# A minibinder on the helical face of an anti-sigma factor antagonist

The starting design was a 93-residue minibinder that laid its helices 3, 4 and 5 against a mostly helical face of the target, an anti-sigma factor antagonist from Mycobacteriaceae.

The target: MKTTVTVDPTTRSATVHLAGDLDFTTSEPFLTTVRRVLDDHPNLQKLRLDCTELSFCDSAGLSALLLVHRRTSAAGIDLRLDHRPPQLDRVLDVTGVLEHLTAPSGSDDAQDETVG

The starting binder: SPLEFTPEEMAKHKGISLEEARRLYRELEKVARRAKGKSPDEAERIVEEAKRRAKKKFPKQLAAFSFFANLIYIPVELGPRGEAAMRLLLANN

Structure prediction before any mutation:
């Protein structure tokens, strides 16, 4: 798997472009890349994972995405997953996991305070 | 059993023999028992250590072991959503 990183300082966003498979072999390098992006850009507001060239994502991939979410949430950074392949999209969207991964960073208080 | 999947499901999903699946399953049961009741951070550590040990114990089935080991962690992190995701991952092939 290859990763490339694009940073936009004006929007305080970073995009990690995923190409190939996200699995047991590639998940640790992927997580290392994300950690470096977050360390190098402490004022980041948004992290996008661009999945356009992602070929495969299994349980190791899902576990890695959960770990990314824990890191971005702890840092107050919004996580997005763009251009998800259909198999990943089915797992994440149908189960409500995508909603969990992409909830706004301040969401622990915000939605409960809405008077319906 | 502490696992939400069976050796038969493992064999079918990864195209390995039932005997290979049973060997992996015994180790995965140990991992699940250790991860039970742990925080997501500690469960992650337990699962990652198990994958490192599996590199030596099951070199030919390491990808399969790792797939199922991650299915132990996901429900610890996500609760019922994680169990649903696990079921879909097992159903997809």
């Amino acid at each position: 798997m290859k990763t490339t990183v694009t940073v936009d300082p004006t929007t305080r966003s970073a995009t990690v472009h995923l190409a190939g498979d996200l699995d047991f072999t590639t998940s640790e390098p992927f997580l290392t890349t994300v950690r470096r992006v977050l360390d190098d850009h402490p004022n980041l507001q948004k992290l996008r994972l661009d999945c356009t060239e992602l070929s495969f994502c299994d349980s190791a991939g899902l576990s890695a995405l959960l770990l990314v979410h824990r890191r971005t949430s702890a840092a107050g950074i919004d996580l997005r997953l763009d251009h998800r392949p259909p198999q990943l999209d089915r797992v994440l969207d149908v189960t409500g996991v995508l909603e969990h991964l992409t909830a706004p960073s301040g969401s622990d208080d915000a939605q409960d305070e809405t008077v319906g | 059993s502490p696992l939400e999947f069976t050796p038969e499901e493992m064999a079918k999903h990864k195209g390995i023999s039932l005997e290979e699946a049973r060997r992996l399953y015994r180790e995965l049961e140990k991992v699940a028992r250790r991860a039970k009741g742990k925080s997501p951070d500690e469960a992650e550590r337990i699962v990652e250590e198990a994958k490192r040990r599996a590199k030596k114990k099951f070199p030919k089935q390491l990808a399969a072991f790792s797939f199922f080991a991650n299915l132990i962690y996901i429900p610890v992190e996500l609760g019922p959503r994680g169990e649903a995701a696990m079921r879909l991952l097992l159903a997809n092939n």

Helix 4 made most of the contacts. Its F67, N70 and L71 gathered around target S59, while Y73, I74, E77 and L78 surrounded target L66. Helix 5 set L88 and L89 against target V91, and D41 on helix 3 joined E77 in forming salt bridges with target R70.

Every complex you will meet was modeled, and every binding outcome is a prediction rather than a measurement. Each mutant was made from the best design so far, the incumbent, and compared with it.

## The contact faces of helices 4 and 5

We began with I74->E/E77->L/L89->F. Should these swaps be adopted, the prediction ran, the target would be held far more weakly. Binder I74 had rested on target S59, L62 and L66, E77 had paired with target R70, and L89 had touched target D58, S59 and V91. The mutant found no reliable pose. A buried charge, a missing salt bridge and added bulk were all plausible culprits.

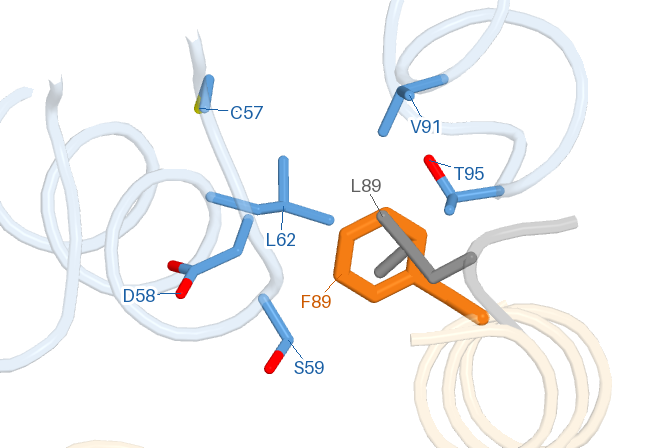
L89->F near target D58, S59, L62 and V91, with the old side chain gray, the new one orange and target residues blue. Each close-up shows one of several predicted models, with close polar atoms joined by dashes; the text follows the consensus of the predictions, so the two can differ.

With I74->Q/R81->T applied, predicted binding was greatly reduced. Binder R81, on helix 5, had lain against target G96, and again no placement could be trusted. Both mutants had put a polar group where I74 met two target leucines, which suggested a need for a hydrophobic side chain, though neither changed that position alone.

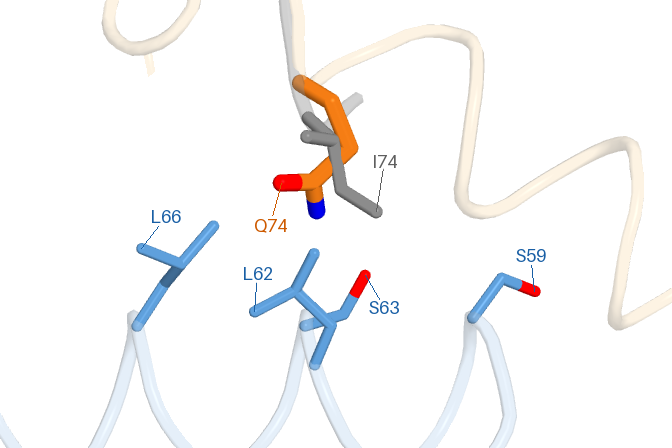
I74->Q beside target S59, L62, S63 and L66, with the mutant laid onto the earlier pose.

## The edge facing target R70

If the binder underwent D41->E/F58->N, its complex was expected to form more readily, and this mutant became the incumbent. Binder position 58, in a loop, had no lasting target contact either way. E41 only grazed target R70, giving up the aspartate's salt bridge, but binder E44 gained a salt bridge and Y73 a hydrogen bond to that arginine. The partners of R70 had been rearranged.

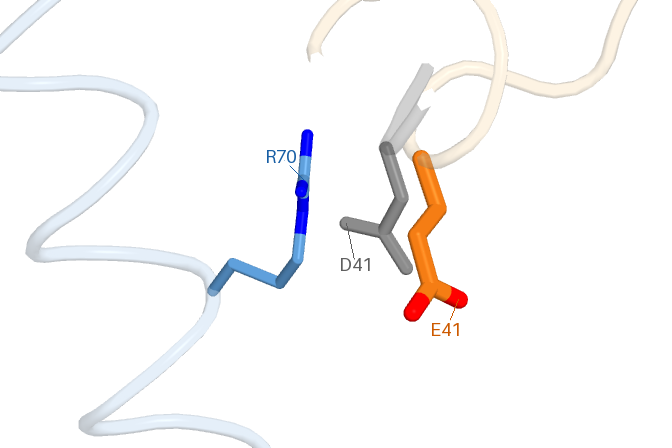
D41->E next to target R70.

Think of the reversal, E41->D, as a predicted downgrade to binding. Binder D41 recovered its salt bridge to target R70, so the contacts did not explain the result. The single swap did show that glutamate was preferred here, perhaps because its longer reach let neighboring groups share the arginine.

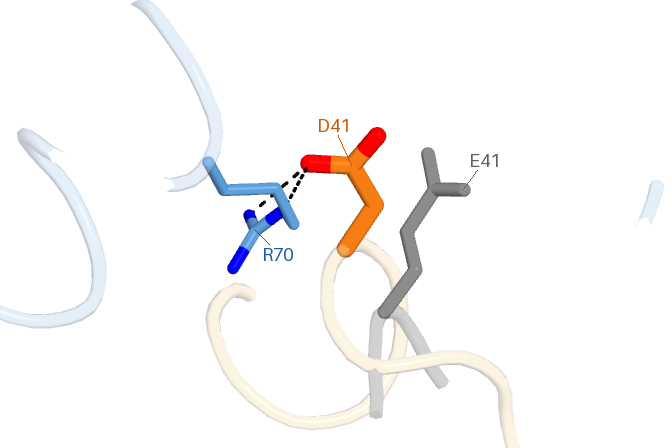
E41->D next to target R70.

## Helix 4 around target S59

N58->F/L71->S was strongly unfavorable for predicted binding. Binder position 58 still stayed clear of the target, and the small serine on helix 4 gave up the contact L71 had made with target S59. Binder M86 moved against S59, while R81 lost a salt bridge to target E99. The cost could not be assigned to either swap alone.

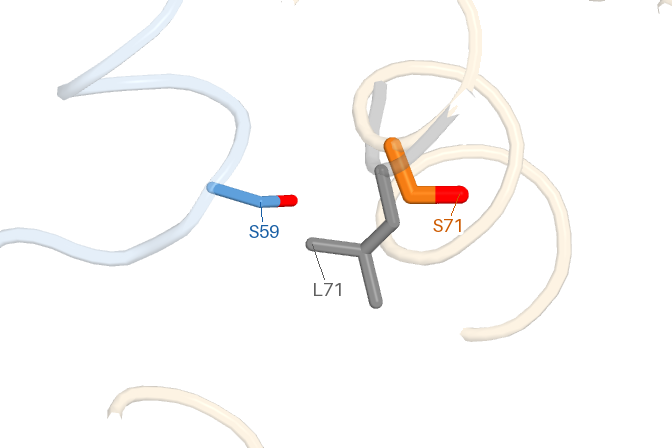
L71->S near target S59.

Should F67->G be adopted, the target was expected to be held more weakly. Binder F67 had covered target D58 and S59, with a backbone hydrogen bond to S59. Glycine merely brushed target F24 and A60, and a different set of binder residues met F24. Losing the ring, along with glycine's poor support for a helix, probably let the binder shift.

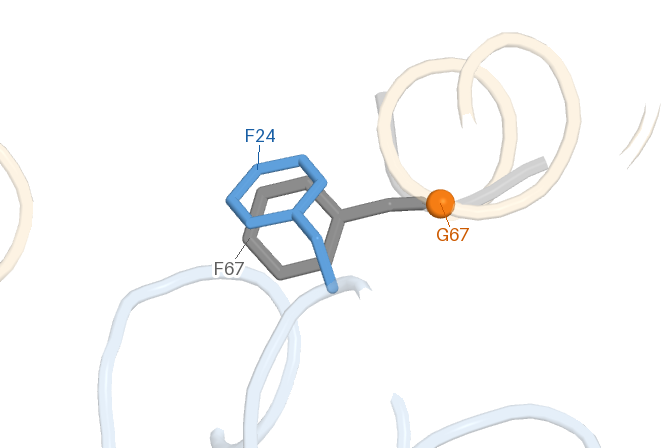
F67->G near target F24, with the old binder laid onto the new pose.

With F67->R applied, modeled binding was likewise reduced. The arginine left target D58 and S59 for target F24 and E28, hydrogen bonding to the backbone of F24. Evidently a long, charged side chain could find new partners without replacing what the ring had supplied.

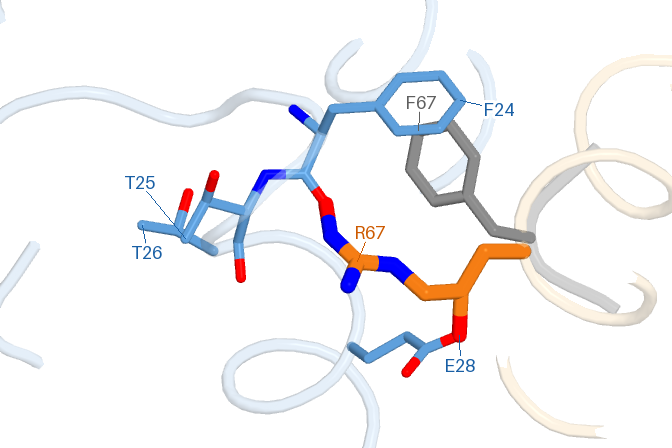
F67->R near target F24, T25, T26 and E28, with the old binder laid onto the new pose.

If the binder underwent E41->D/N70->D, its complex was predicted to form less readily. Binder D41 again paired with target R70. On helix 4, binder N70 had hydrogen bonded to target S59, whereas D70 lay against target S59, A60 and S63 without that bond. Since E41->D had already been unfavorable alone, this mutant could not settle the role of position 70.

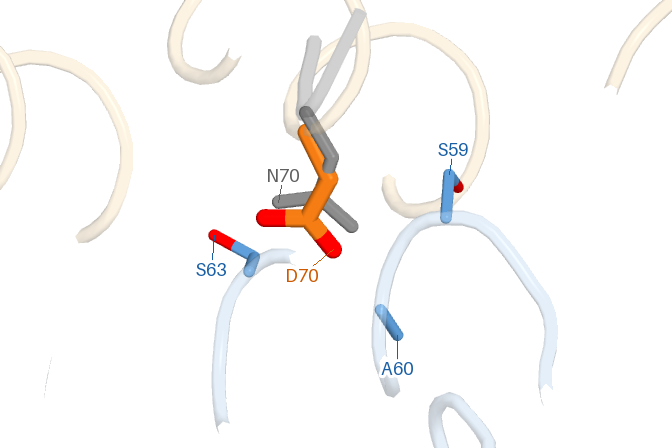
N70->D against target S59, A60 and S63.

## Around the rim of the site

Think of E77->Y/L88->Y as a major downgrade to computed binding. Binder E77 had touched target L66 and paired with target R70, and L88 had rested on target R90 and V91. No dependable pose emerged. The tyrosines removed a complementary charge and may also have crowded the interface.

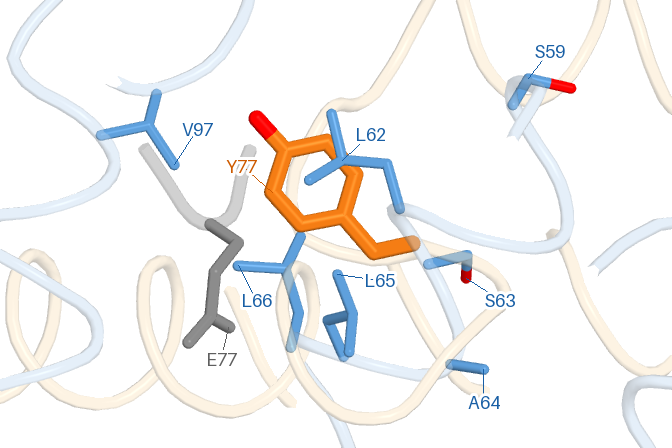
E77->Y near target L62, S63, L66 and V97, with the mutant laid onto the earlier pose.

P40->W was strongly unfavorable for modeled binding. Binder P40, on helix 3, had only skimmed target R70, yet this one swap left the complex without a credible arrangement. The large indole may have obstructed the arginine, or the helix may have depended on its proline.

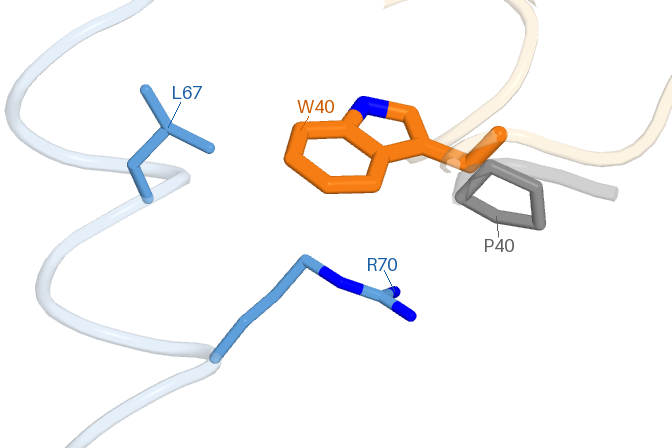
P40->W beside target L67 and R70.

Should P75->Y be adopted, the model had the target held more tightly, and this mutant took over as the incumbent. Neither side chain at this helix 4 position kept contact with the target. Elsewhere, binder E41 replaced E44 in a salt bridge to target R70, and binder N70 and Y73 gained contact with target A60 and S63, respectively. Proline lacks the backbone NH that a helix uses, so removing it may have helped helix 4 settle.

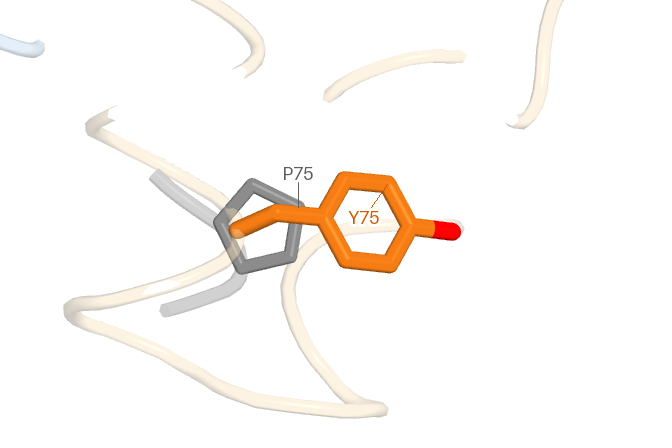
P75->Y, with no target residue close enough to be drawn.

## The stretch facing target S59 and S63

With F67->S/N70->G/R81->H applied, expected binding fell sharply. Binder F67 and N70 had both hydrogen bonded to target S59, and R81 to the backbone of target T95. The mutant could not be placed with confidence. Trimming two neighbors on helix 4 while shortening the arginine probably removed too much support at once.

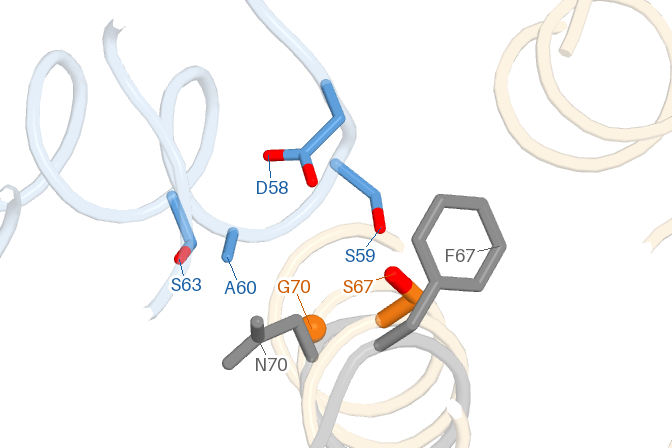
F67->S/N70->G near target D58, S59, A60 and S63.

If the binder underwent N70->D alone, its complex was predicted to form less readily. The aspartate still touched target S59, A60 and S63, but the hydrogen bond to S59 vanished, as it had before. Asparagine can donate a hydrogen bond through its side chain and charged aspartate cannot, which offered a likely reason. Nearby target D58 may also have repelled the new charge.

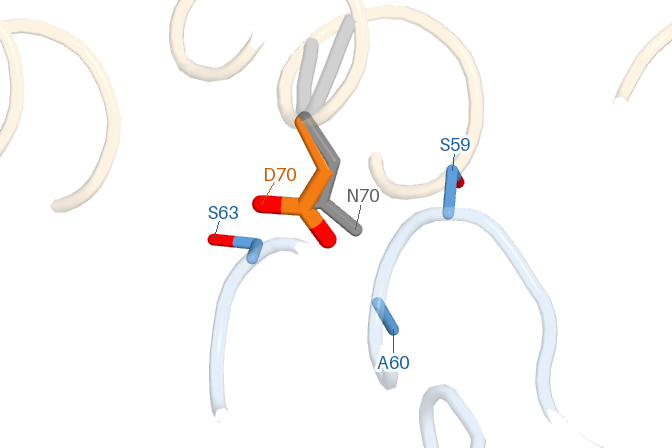
N70->D against target S59, A60 and S63, with the old binder laid onto the new pose.

Think of L71->S/Y73->H/N93->S as a predicted upgrade to binding, one that gave us a new incumbent. Binder Y73 had spread over target S63, L66 and L67, whereas the smaller H73 touched S63 and hydrogen bonded to it. Binder S71 let go of target S59, and S93 of target F56. Meanwhile, binder E44 regained its salt bridge to target R70, E77 gained a hydrogen bond to target H100, and F67 lost its backbone bond to S59.

Histidine's polar ring seemed a good match for a serine, but no swap was isolated. Notice that L71->S had earlier been part of a much poorer mutant, so its company apparently mattered.

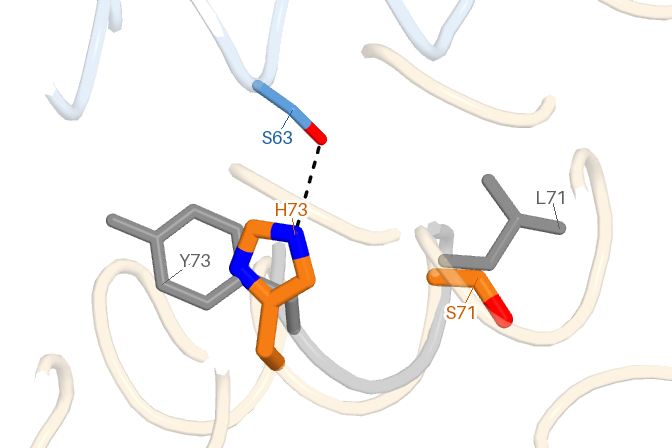
L71->S/Y73->H near target S63, with the old binder laid onto the new pose.

## Helices 4 and 5 and the turn between them

E77->Q/L89->F was strongly unfavorable for predicted binding. Binder Q77 kept target L66 but lost both the salt bridge to target R70 and the hydrogen bond to target H100. Binder F89 retained the leucine's contacts with target D58, L62 and V91 and added S59. The missing charge was the more visible loss, though the ring's bulk could also have contributed.

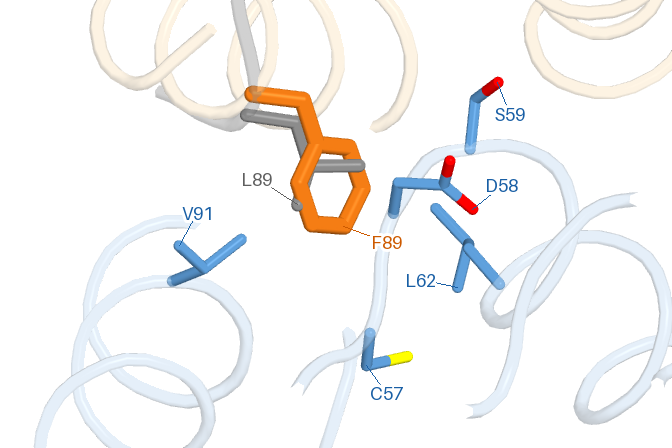
L89->F among target C57, D58, S59, L62 and V91.

Should F67->L be adopted, the target was expected to be held more weakly. Binder L67 restored the backbone hydrogen bond to target S59 but lacked the ring's packing against it. Taken with glycine and arginine, this suggested that the site favored a broad aromatic surface, and that hydrophobicity alone was not enough.

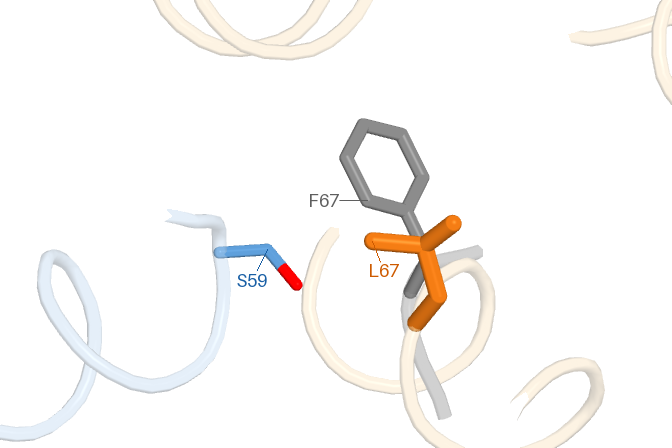
F67->L beside target S59.

With G79->S/P80->N/M86->L applied, computed binding dropped steeply. Binder G79 and P80, where the chain turned into helix 5, had no lasting target contacts, while M86 had touched target S59. The mutant had no convincing pose. Glycine and proline often shape turns, so helix 5 may have been displaced, although the branched leucine could also have fitted poorly.

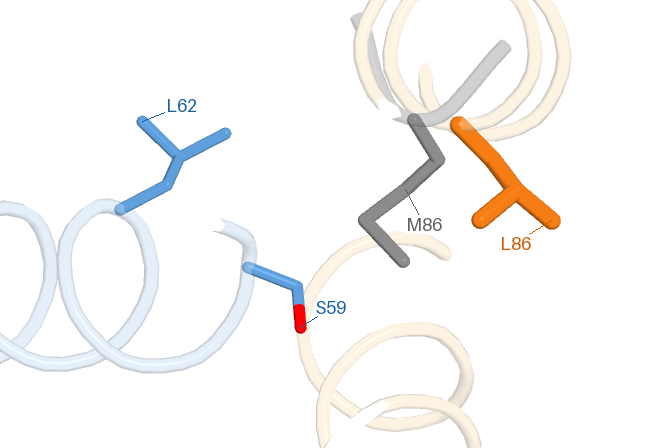
M86->L near target S59 and L62.

If the binder underwent L78->F, its complex was predicted to form far less readily. Binder L78 had nestled among target L66, V97 and H100. The phenylalanine kept L66 and V97 but traded H100 for T95, and neighboring binder E77 lost its packing on target L66 and R70 and its hydrogen bond to H100. The larger ring seemed to pry its neighbor away.

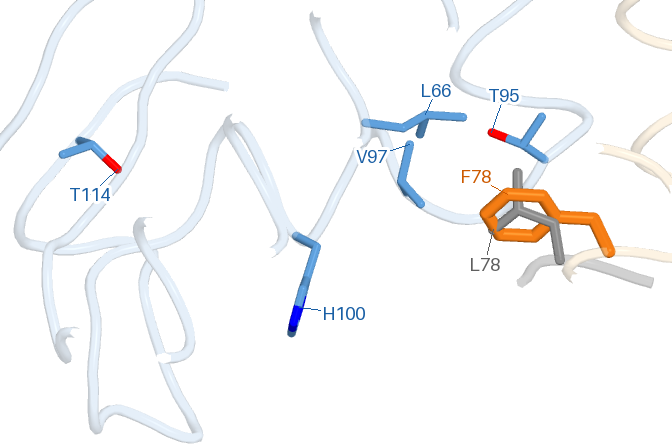
L78->F among target L66, T95, V97 and H100.

Think of E77->R/L78->K/P80->I as a severe downgrade to modeled binding. No reliable pose remained. The swaps put a positive charge where binder E77 had paired with target R70, put another into the largely hydrophobic seat of binder L78, and removed the proline starting helix 5. Any of these could have done harm.

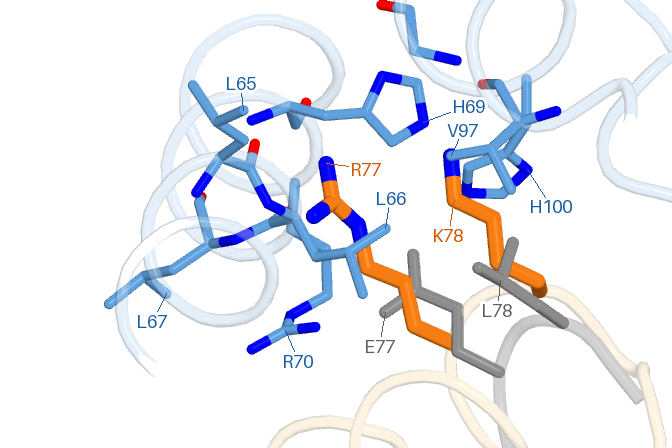
E77->R/L78->K near target L66, R70, V97 and H100, with the mutant laid onto the earlier pose.

## The whole interface

The best design overall carried D41->E/F58->N/L71->S/Y73->H/P75->Y/N93->S. It was predicted to bind far better than the start, with a confidently modeled interface.

Its sequence: SPLEFTPEEMAKHKGISLEEARRLYRELEKVARRAKGKSPEEAERIVEEAKRRAKKKNPKQLAAFSFFANSIHIYVELGPRGEAAMRLLLANS

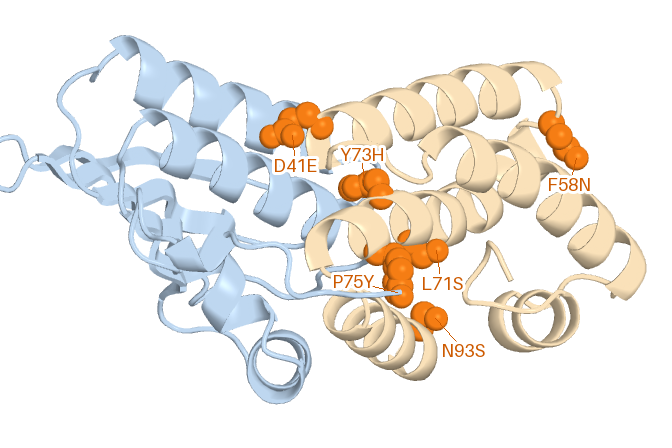
The final complex, with the target pale blue, the binder pale orange and side chains that differ from the start as orange spheres.

So what did this target want? The predictions favored an aliphatic center, with binder I74 on target L62 and L66, L78 on target L66 and V97, and L88 and L89 on target V91. Extra bulk at binder position 78 was costly by itself, while the evidence for the other three came from combined swaps.

Around the target's serines, they favored an aromatic ring at binder position 67 and a neutral amide at 70, both meeting target S59. Binder H73, bonded to target S63, belonged to the best combination. Facing target R70, they favored acids: glutamate over aspartate at binder position 41, with E44 alongside and E77 also reaching target H100. Every mutant that replaced E77 fared far worse, though always with other swaps.

The predictions argued against polar groups in the hydrophobic center, an acid at binder position 70 and tryptophan at 40. They also favored tyrosine over proline at binder position 75 within helix 4, while both mutants that replaced P80 fared poorly, a reminder to attend to the residues that hold the contacting helices in shape.